Substitutions at a nanobody interface with the protocatechuate 4,5-dioxygenase alpha chain

The target, the alpha chain of protocatechuate 4,5-dioxygenase from Actinomycetes (possibly one domain of it): MTTRSDLPGTYVFDGPSGRRGRPLNRMLQSLRTEGARADFRADEAAYCLRFELSAEQTTAVLERDWQAMLDLGGSIFYIYKLAMMDGRSMQYLGGVFTGMTEAEFTAAMAAGGRTDV

The starting binder, a nanobody: EVQLVESGGGLVQPGGSLTLSCAASGSTFSINVFAWYRQAPGKKRELVAGINSAGFPRYMDSVKGRFTISRDNAKNSVYLQMNSLRAEDTAVYYCAAMLPDDYRMKYWGQGTLVTVSS

Modelled complex:
Amino acid sequence: MTTRSDLPGTYVFDGPSGRRGRPLNRMLQSLRTEGARADFRADEAAYCLRFELSAEQTTAVLERDWQAMLDLGGSIFYIYKLAMMDGRSMQYLGGVFTGMTEAEFTAAMAAGGRTDV
Amino acid sequence: EVQLVESGGGLVQPGGSLTLSCAASGSTFSINVFAWYRQAPGKKRELVAGINSAGFPRYMDSVKGRFTISRDNAKNSVYLQMNSLRAEDTAVYYCAAMLPDDYRMKYWGQGTLVTVSS
Repeated sequence: MTTRSDLPGTYVFDGPSGRRGRPLNRMLQSLRTEGARADFRADEAAYCLRFELSAEQTTAVLERDWQAMLDLGGSIFYIYKLAMMDGRSMQYLGGVFTGMTEAEFTAAMAAGGRTDV
Repeated sequence: EVQLVESGGGLVQPGGSLTLSCAASGSTFSINVFAWYRQAPGKKRELVAGINSAGFPRYMDSVKGRFTISRDNAKNSVYLQMNSLRAEDTAVYYCAAMLPDDYRMKYWGQGTLVTVSS
């Protein structure tokens, strides 16, 4: 959807949460290239502004509040891309989203043989 | 070459108000994003507010509800209305701008000092 509208039909199909998360996910997805990562590292707040993140989404990104990013419509897949850029593991994020330390999450995965985002 | 010139800084009491202005000149392209940054002594420069070419504003959480950013495309200018000022708002405020193809703030003003002191 490239245009916002007050018409009921367009709003109904996208829902507020879906529309709210789109700028955040577009920004996170852009970080797939090294050029974009360099631009982001140079001034993360300006990068968020260029992608039109909300104030709340911007704060979540700048503070690396991973749970807030998820609550604000971020896709786990794209959030993980940012964590990788920071040098964080999948197990680190698994711990954050399940209320465990990384070590606890890693131990739970080894016991069950699972991999989690 | 785009040049940005800020004005409106000064000394103000806590709870007071101040309006910053910034005019852009020398651009063959419209400014995509205007932004205000601030830098307090001993702190990193931080984004305060930004506004895109369609006039949609964004604010840092600490200033939301107290500061209002606006732009006048005909004058190629951006403004920051600062209300309910607090001591922690004391900083040098910088105007910054990106052109449509920029993904970083490319142009910066020289800064204007805002001091909030009783």

The site lay between target Ala38 and Leu62, on helices and adjoining loops. There the target offered a nonpolar patch (Ala45, Ala46, Leu49) among charged residues (Asp39, Asp43, Arg50, Glu52). The nanobody met it with its three binding loops, CDR1 to CDR3, and part of its framework. Numbering is sequential along each chain, and residues belong to the binder unless assigned to the target.

Every structure and outcome here reflects a computer model's reading of the interface, and none was measured in a laboratory. Each design was compared with its parent, the best design up to that point.

1. Lysine in place of Arg104 was predicted to impair binding. In CDR3, the arginine had lain against target Asp39 and Ala42 and formed a salt bridge with the aspartate. Lysine kept the charge but held no lasting contact, which suggested that arginine's reach and flat, hydrogen-bonding guanidinium group also mattered.

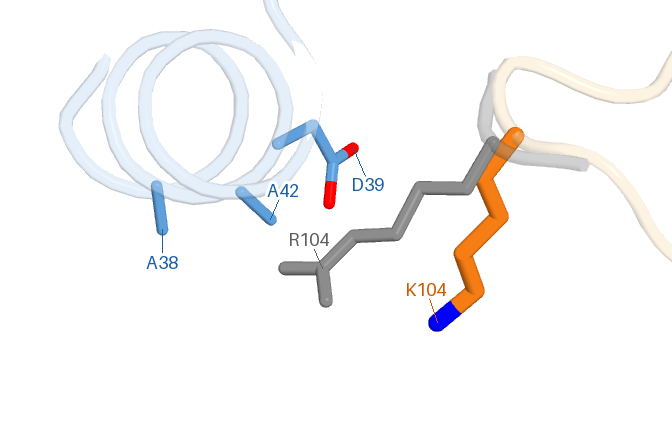
Lysine (orange, as for all new side chains) in place of Arg104 (gray, as for all old ones), with target Ala38, Asp39 and Ala42 in blue. Only one of the repeated predictions is pictured each time, with dashes for its possible hydrogen bonds; the text goes by what most predictions agree on, which may be fewer bonds.

2. Isoleucine in place of Pro57 was predicted to improve binding. This CDR2 proline had no stable contact, and isoleucine only grazed target Leu49 and Ala55. Neighbors shifted, however: Phe56 gained packing against target Glu52, and Asn52 moved its hydrogen bond from that glutamate to the backbone of target Leu49. Removing proline's backbone constraint may have let the loop settle better, although Leu47 and Arg58 each lost a contact and Asp61 approached the like charge of target Glu63. This design became the parent.

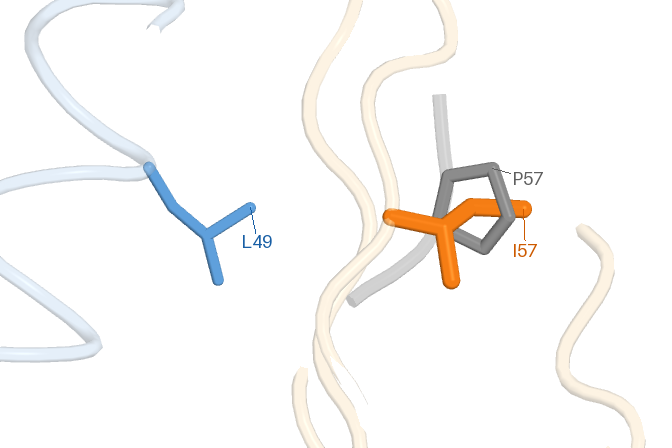
Isoleucine in place of Pro57 near target Leu49, with the old binder superimposed on the new pose.

3. Tyrosine in place of Phe56, with phenylalanine in place of Arg104, was predicted to impair binding severely. Phe56 in CDR2 had rested on target Glu52, Leu53 and Ser54, while Arg104 paired with target Asp39. The new design could not be placed reliably. Loss of the salt bridge was a plausible cause, but the two effects could not be separated.

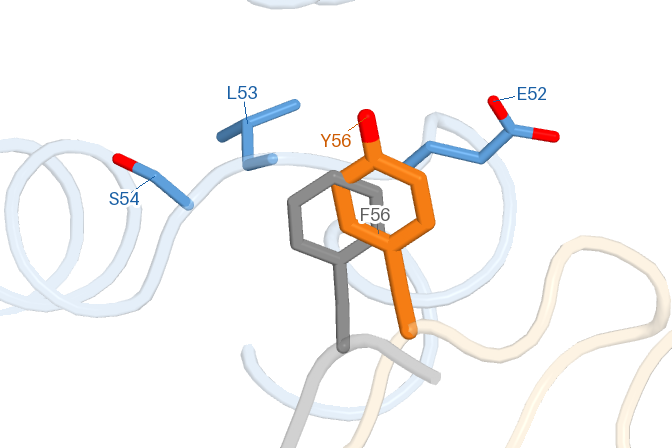
Tyrosine in place of Phe56, beside target Glu52, Leu53 and Ser54.

4. With isoleucine in place of Phe56 and tyrosine in place of Arg104, predicted binding was greatly impaired. No dependable complex emerged. One substitution removed the ring lying on target Glu52 to Ser54, and the other removed the charge facing target Asp39. This design alone could not show which mattered.

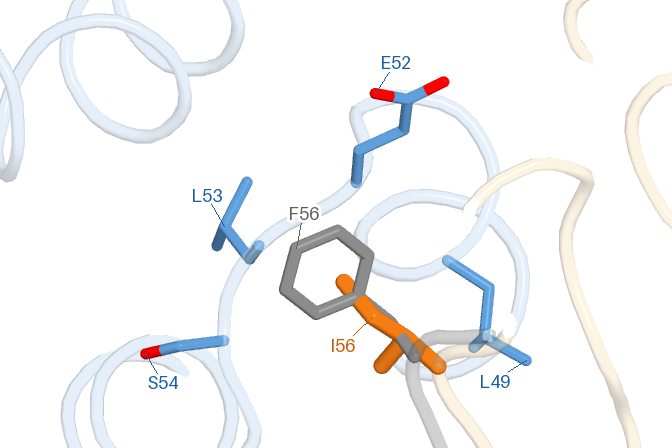
Isoleucine in place of Phe56, with target Leu49, Glu52, Leu53 and Ser54.

5. Isoleucine in place of Val33 and aspartate in place of Asn52 were together predicted to impair binding sharply. Val33 in CDR1 had touched target Leu49, and Asn52 had hydrogen-bonded to that residue's backbone. The new binding mode was uncertain. Isoleucine may have crowded the leucine, or aspartate, which lacks asparagine's donor group, may have been repelled by target Glu52.

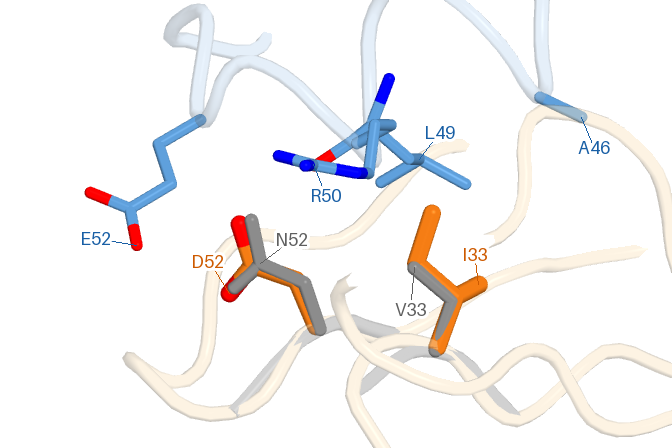
Isoleucine in place of Val33 and aspartate in place of Asn52, overlaid on the parent's pose with target Ala46, Leu49, Arg50 and Glu52.

6. Methionine in place of Gly50, combined with tyrosine in place of Met98, was predicted to impair binding greatly. Gly50 in CDR2 had only brushed target Leu49, whereas Met98 in CDR3 fitted against target Ala46 and Arg50. The model found no convincing arrangement. A rigid ring may have been unable to fit where flexible methionine did, though either enlargement could have been responsible.

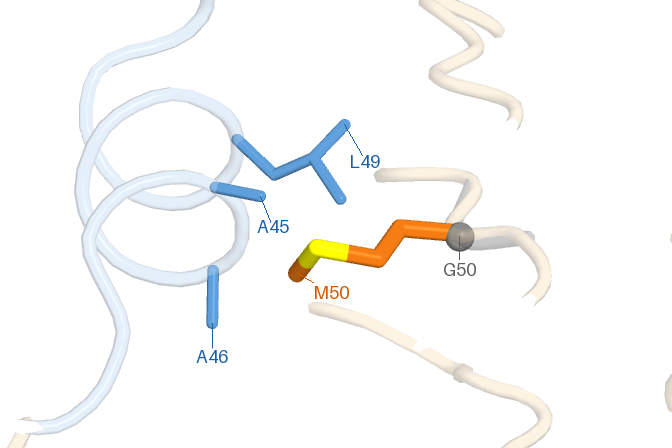
Methionine in place of Gly50, overlaid on the parent's pose with target Ala45, Ala46 and Leu49.

7. Tyrosine in place of Asn52 was predicted to impair binding severely. The small amide had reached the backbone of target Leu49, and with tyrosine the nanobody had no well-defined position. The large ring probably could neither fit so near the target's main chain nor reproduce the hydrogen bond.

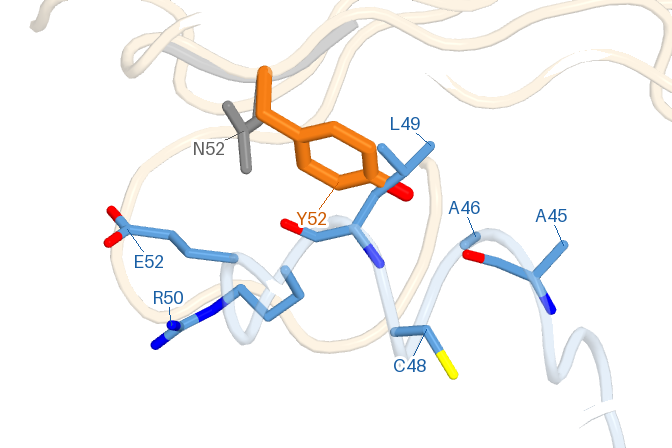
Tyrosine in place of Asn52, overlaid on the parent's pose with target Ala45, Ala46, Cys48, Leu49, Arg50 and Glu52.

8. For leucine in place of Asn32, the prediction was a large impairment of binding. This CDR1 asparagine had made only glancing contact with target Arg50, yet the design gave no trustworthy complex. The contacts did not explain the result.

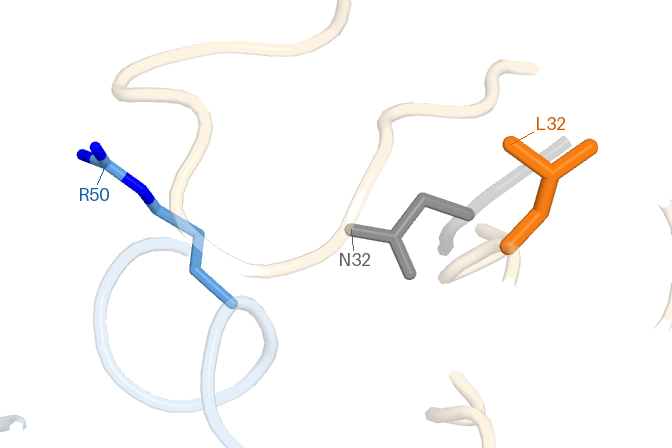
Leucine in place of Asn32, near target Arg50.

9. Isoleucine in place of Tyr103 was predicted to impair binding greatly. The CDR3 tyrosine had nestled against target Asp39, Arg50 and Phe51 and hydrogen-bonded to the arginine. No reliable placement remained, presumably because a short, branched hydrocarbon supplied neither the broad ring nor the polar tip.

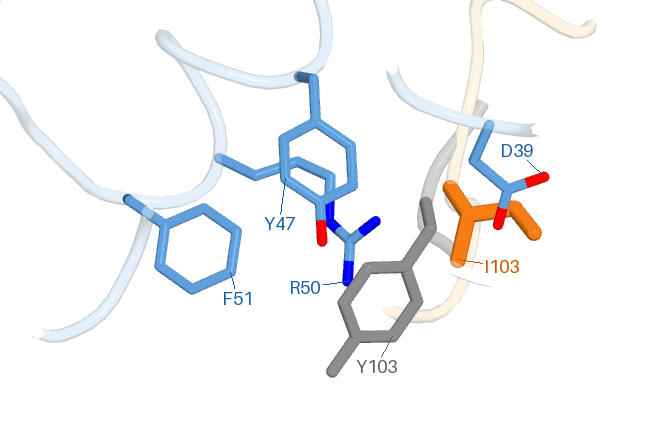
Isoleucine in place of Tyr103, among target Asp39, Tyr47, Arg50 and Phe51.

10. Isoleucine in place of Phe56, with phenylalanine in place of Tyr103, was predicted to impair binding severely. The complex was too uncertain for its contacts to be read. Phenylalanine retained the ring but lacked a hydroxyl to offer target Arg50. That was one possible cause, and altered packing on target Glu52 to Ser54 was another.

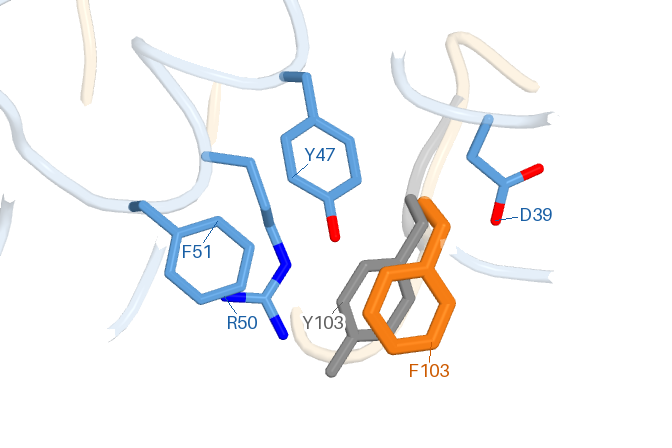
Phenylalanine in place of Tyr103, overlaid on the parent's pose with target Asp39, Tyr47, Arg50 and Phe51.

11. With arginine in place of Phe56, binding was predicted to be far weaker. Although target Glu52 offered an opposite charge, the model settled on no clear orientation. The parent's contact with target Glu52, Leu53 and Ser54 seemed to depend on packing, which a long, strongly hydrated side chain would replace poorly.

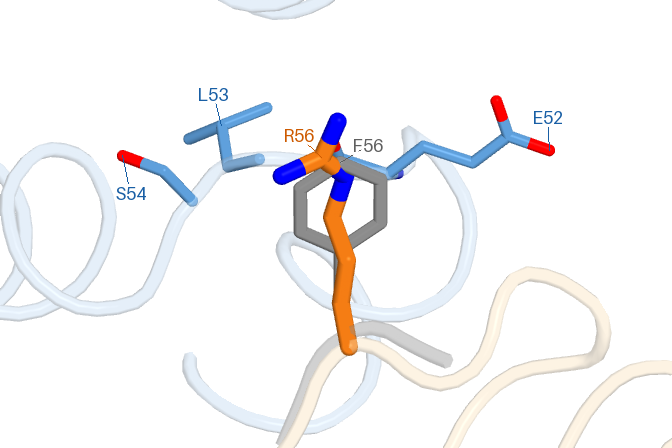
Arginine in place of Phe56, overlaid on the parent's pose with target Glu52, Leu53 and Ser54.

12. Asparagine in place of Arg104 was predicted to impair binding. It hydrogen-bonded to target Asp39, but arginine's packing and salt bridge were gone. A short, neutral partner was apparently an incomplete substitute opposite this carboxylate.

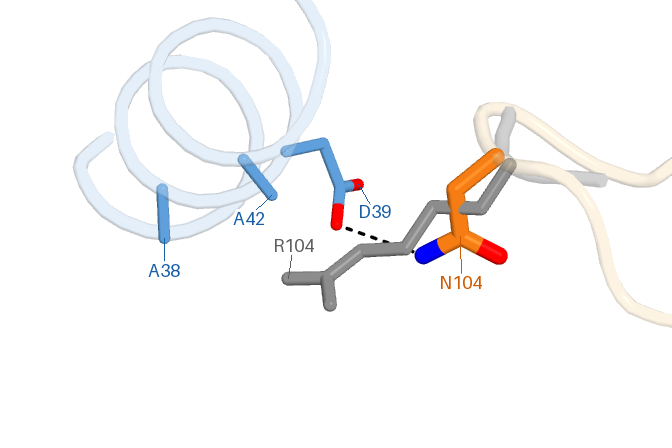
Asparagine in place of Arg104, with target Ala38, Asp39 and Ala42.

13. Glutamate in place of Asn52 and histidine in place of Phe56 left predicted binding essentially unchanged. The new glutamate traded the backbone hydrogen bond for packing on target Leu49 and Glu52, close to the latter's like charge. Histidine kept contact only with target Glu52. Gains and losses may have cancelled, and the parent was retained.

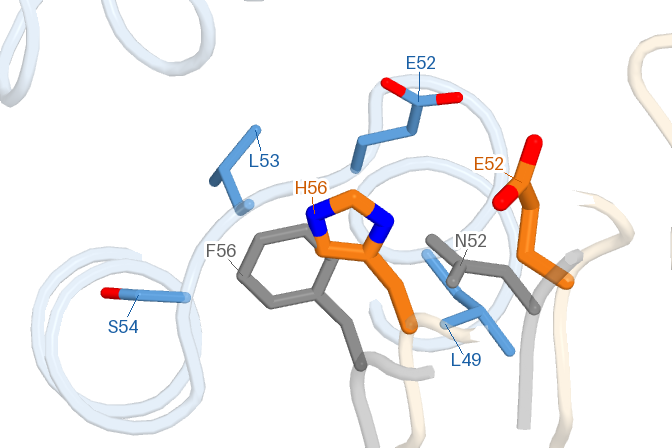
Histidine in place of Phe56 and glutamate in place of Asn52, with target Leu49, Glu52, Leu53 and Ser54.

14. Asparagine in place of Tyr103 was predicted to impair binding. It preserved both packing and a hydrogen bond with target Arg50, but no longer reached target Asp39 or Phe51. The penalty was milder than with isoleucine, suggesting that the hydrogen bond and the ring's wide contact each contributed.

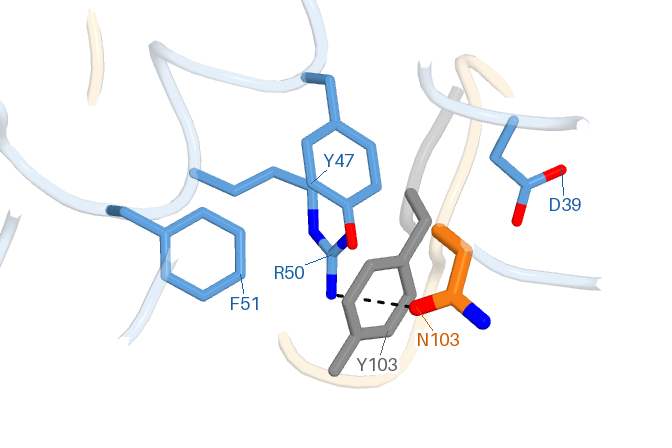
Asparagine in place of Tyr103, among target Asp39, Tyr47, Arg50 and Phe51.

15. Isoleucine in place of Phe56 was predicted to improve binding. It lay against target Glu52 and Leu53 and gave up target Ser54, so the contacts did not readily explain the gain. Isolating this substitution did clarify designs 4 and 10: their losses probably arose from Tyr104 and Phe103, respectively, alone or in combination with it. Ile56 joined Ile57 in the parent.

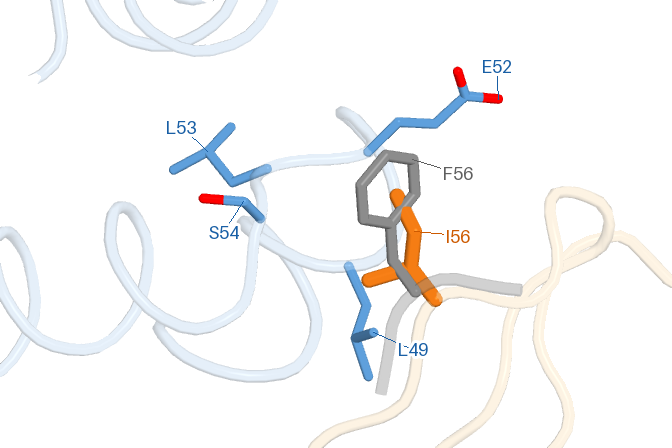
Isoleucine in place of Phe56, beside target Leu49, Glu52, Leu53 and Ser54.

16. Lysine in place of Pro100, with phenylalanine in place of Arg104, was predicted to impair binding greatly. Position 100 in CDR3 kept its backbone hydrogen bond to target Arg50, but Phe104 merely skimmed target Asp39, without a salt bridge. Tyr103 also lost its hydrogen bond to target Arg50, and Ile56 its contact with target Leu53. The changes pointed toward position 104, although lysine's charge near the target arginine may have contributed.

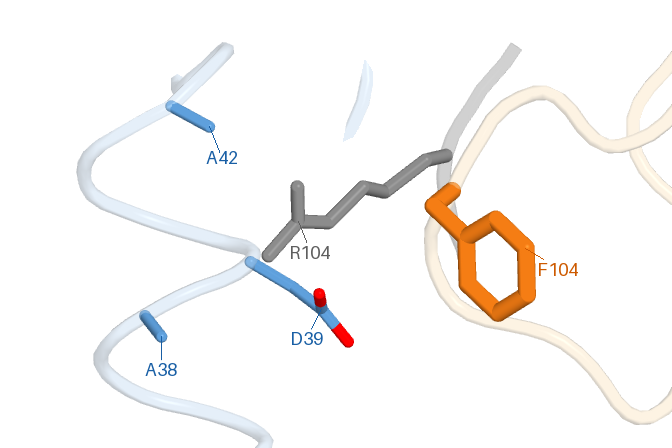
Phenylalanine in place of Arg104, with target Ala38, Asp39 and Ala42.

17. With serine in place of Arg104, the model predicted impaired binding. Serine still touched target Asp39, but the salt bridge and the contact with target Ala42 disappeared, and Ile56 slipped off target Leu53. As with lysine and asparagine, the missing ion pair was the likely cost.

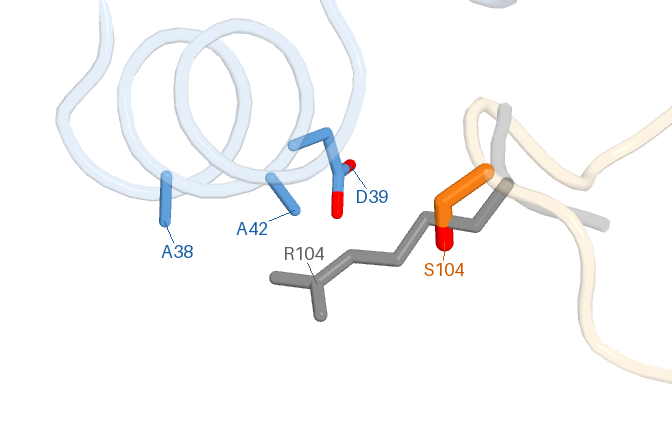
Serine in place of Arg104, with target Ala38, Asp39 and Ala42.

18. Leucine in place of Gly50 and leucine in place of Arg58 were together predicted to improve binding. Where glycine had scarcely reached target Leu49, Leu50 covered both it and target Ala45. Also in CDR2, Leu58 kept the arginine's contacts with target Leu49 and Thr58 and exchanged target Leu62 for Ala55. Ile56 gained contact with target Ser54, while Val33 left target Leu49. Better burial of the nonpolar patch was a reasonable explanation, though neither leucine could be credited alone. Both were carried forward.

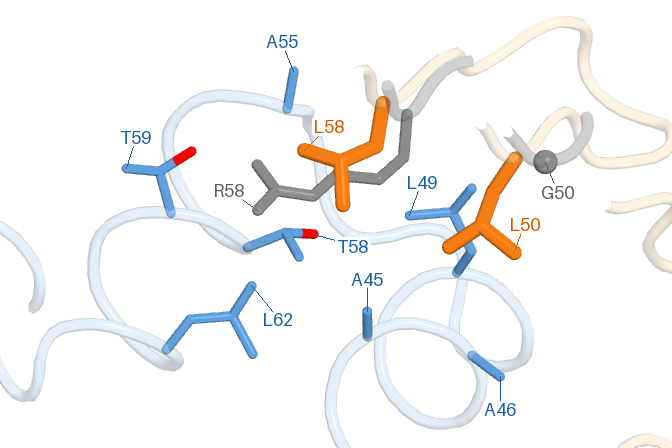
Leucines in place of Gly50 and Arg58, with target Ala45, Ala46, Leu49, Ala55, Thr58, Thr59 and Leu62.

19. Asparagine in place of Leu58 was predicted to impair binding severely. It still met target Leu49 but lost target Ala55 and Thr58. The surrounding packing shifted too: Leu50 replaced Met98 against target Ala46, and Ile56 reached target Leu49. Since asparagine is close to leucine in size, the likely difficulty was a polar amide on a surface suited to hydrocarbon, which even arginine's long stem could supply.

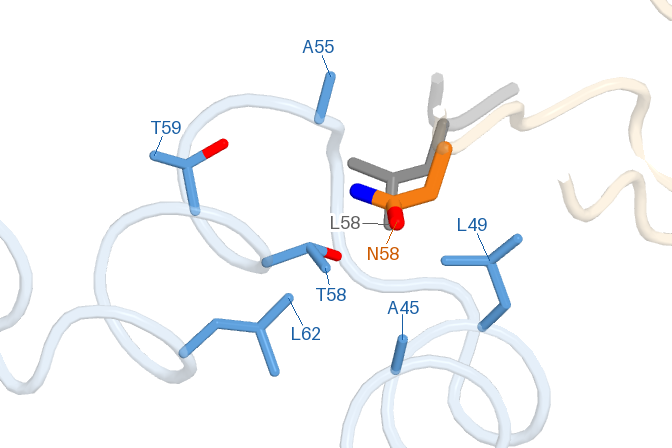
Asparagine in place of Leu58, with target Ala45, Leu49, Ala55, Thr58, Thr59 and Leu62.

Design 18 was the best overall, carrying Leu50, Ile56, Ile57 and Leu58. It was predicted to bind far better than the starting nanobody, with moderate confidence in the modelled interface.

Its sequence: EVQLVESGGGLVQPGGSLTLSCAASGSTFSINVFAWYRQAPGKKRELVALINSAGIILYMDSVKGRFTISRDNAKNSVYLQMNSLRAEDTAVYYCAAMLPDDYRMKYWGQGTLVTVSS

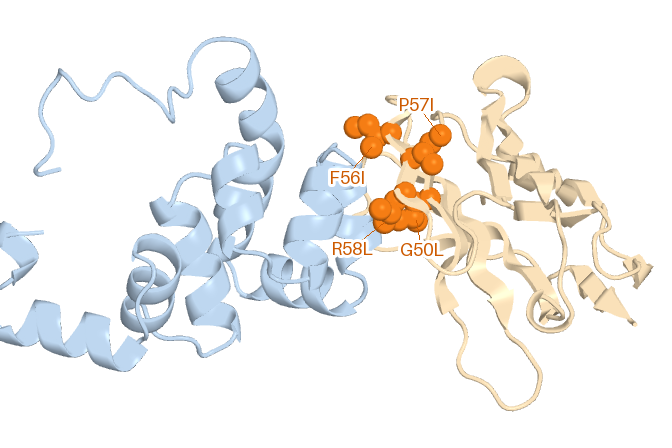
The whole final complex, with the target pale blue, the binder pale orange and the side chains that differ from the start as orange spheres.

Against this target, the predictions favored nonpolar packing from CDR2 and specific polar contacts from CDR3. In CDR2, they favored leucines at 50 and 58 around target Leu49, isoleucine at 56 along target Glu52 to Ser54, and isoleucine over proline at 57, perhaps for the loop's shape. Asn52 supplied a hydrogen bond to the target backbone, although glutamate was tolerated there alongside His56.

In CDR3, they favored arginine at 104 to pair with target Asp39, and tyrosine at 103 to combine broad packing with a hydrogen bond to target Arg50. Met98 and the backbones of Pro100 and Asp102 also engaged that arginine, while framework Tyr37 hydrogen-bonded to target Asp43. The predictions argued against replacing Arg104, even with lysine, or Tyr103, and against leucine at 32, a bulky ring at 52, arginine at 56 and a short polar side chain at 58.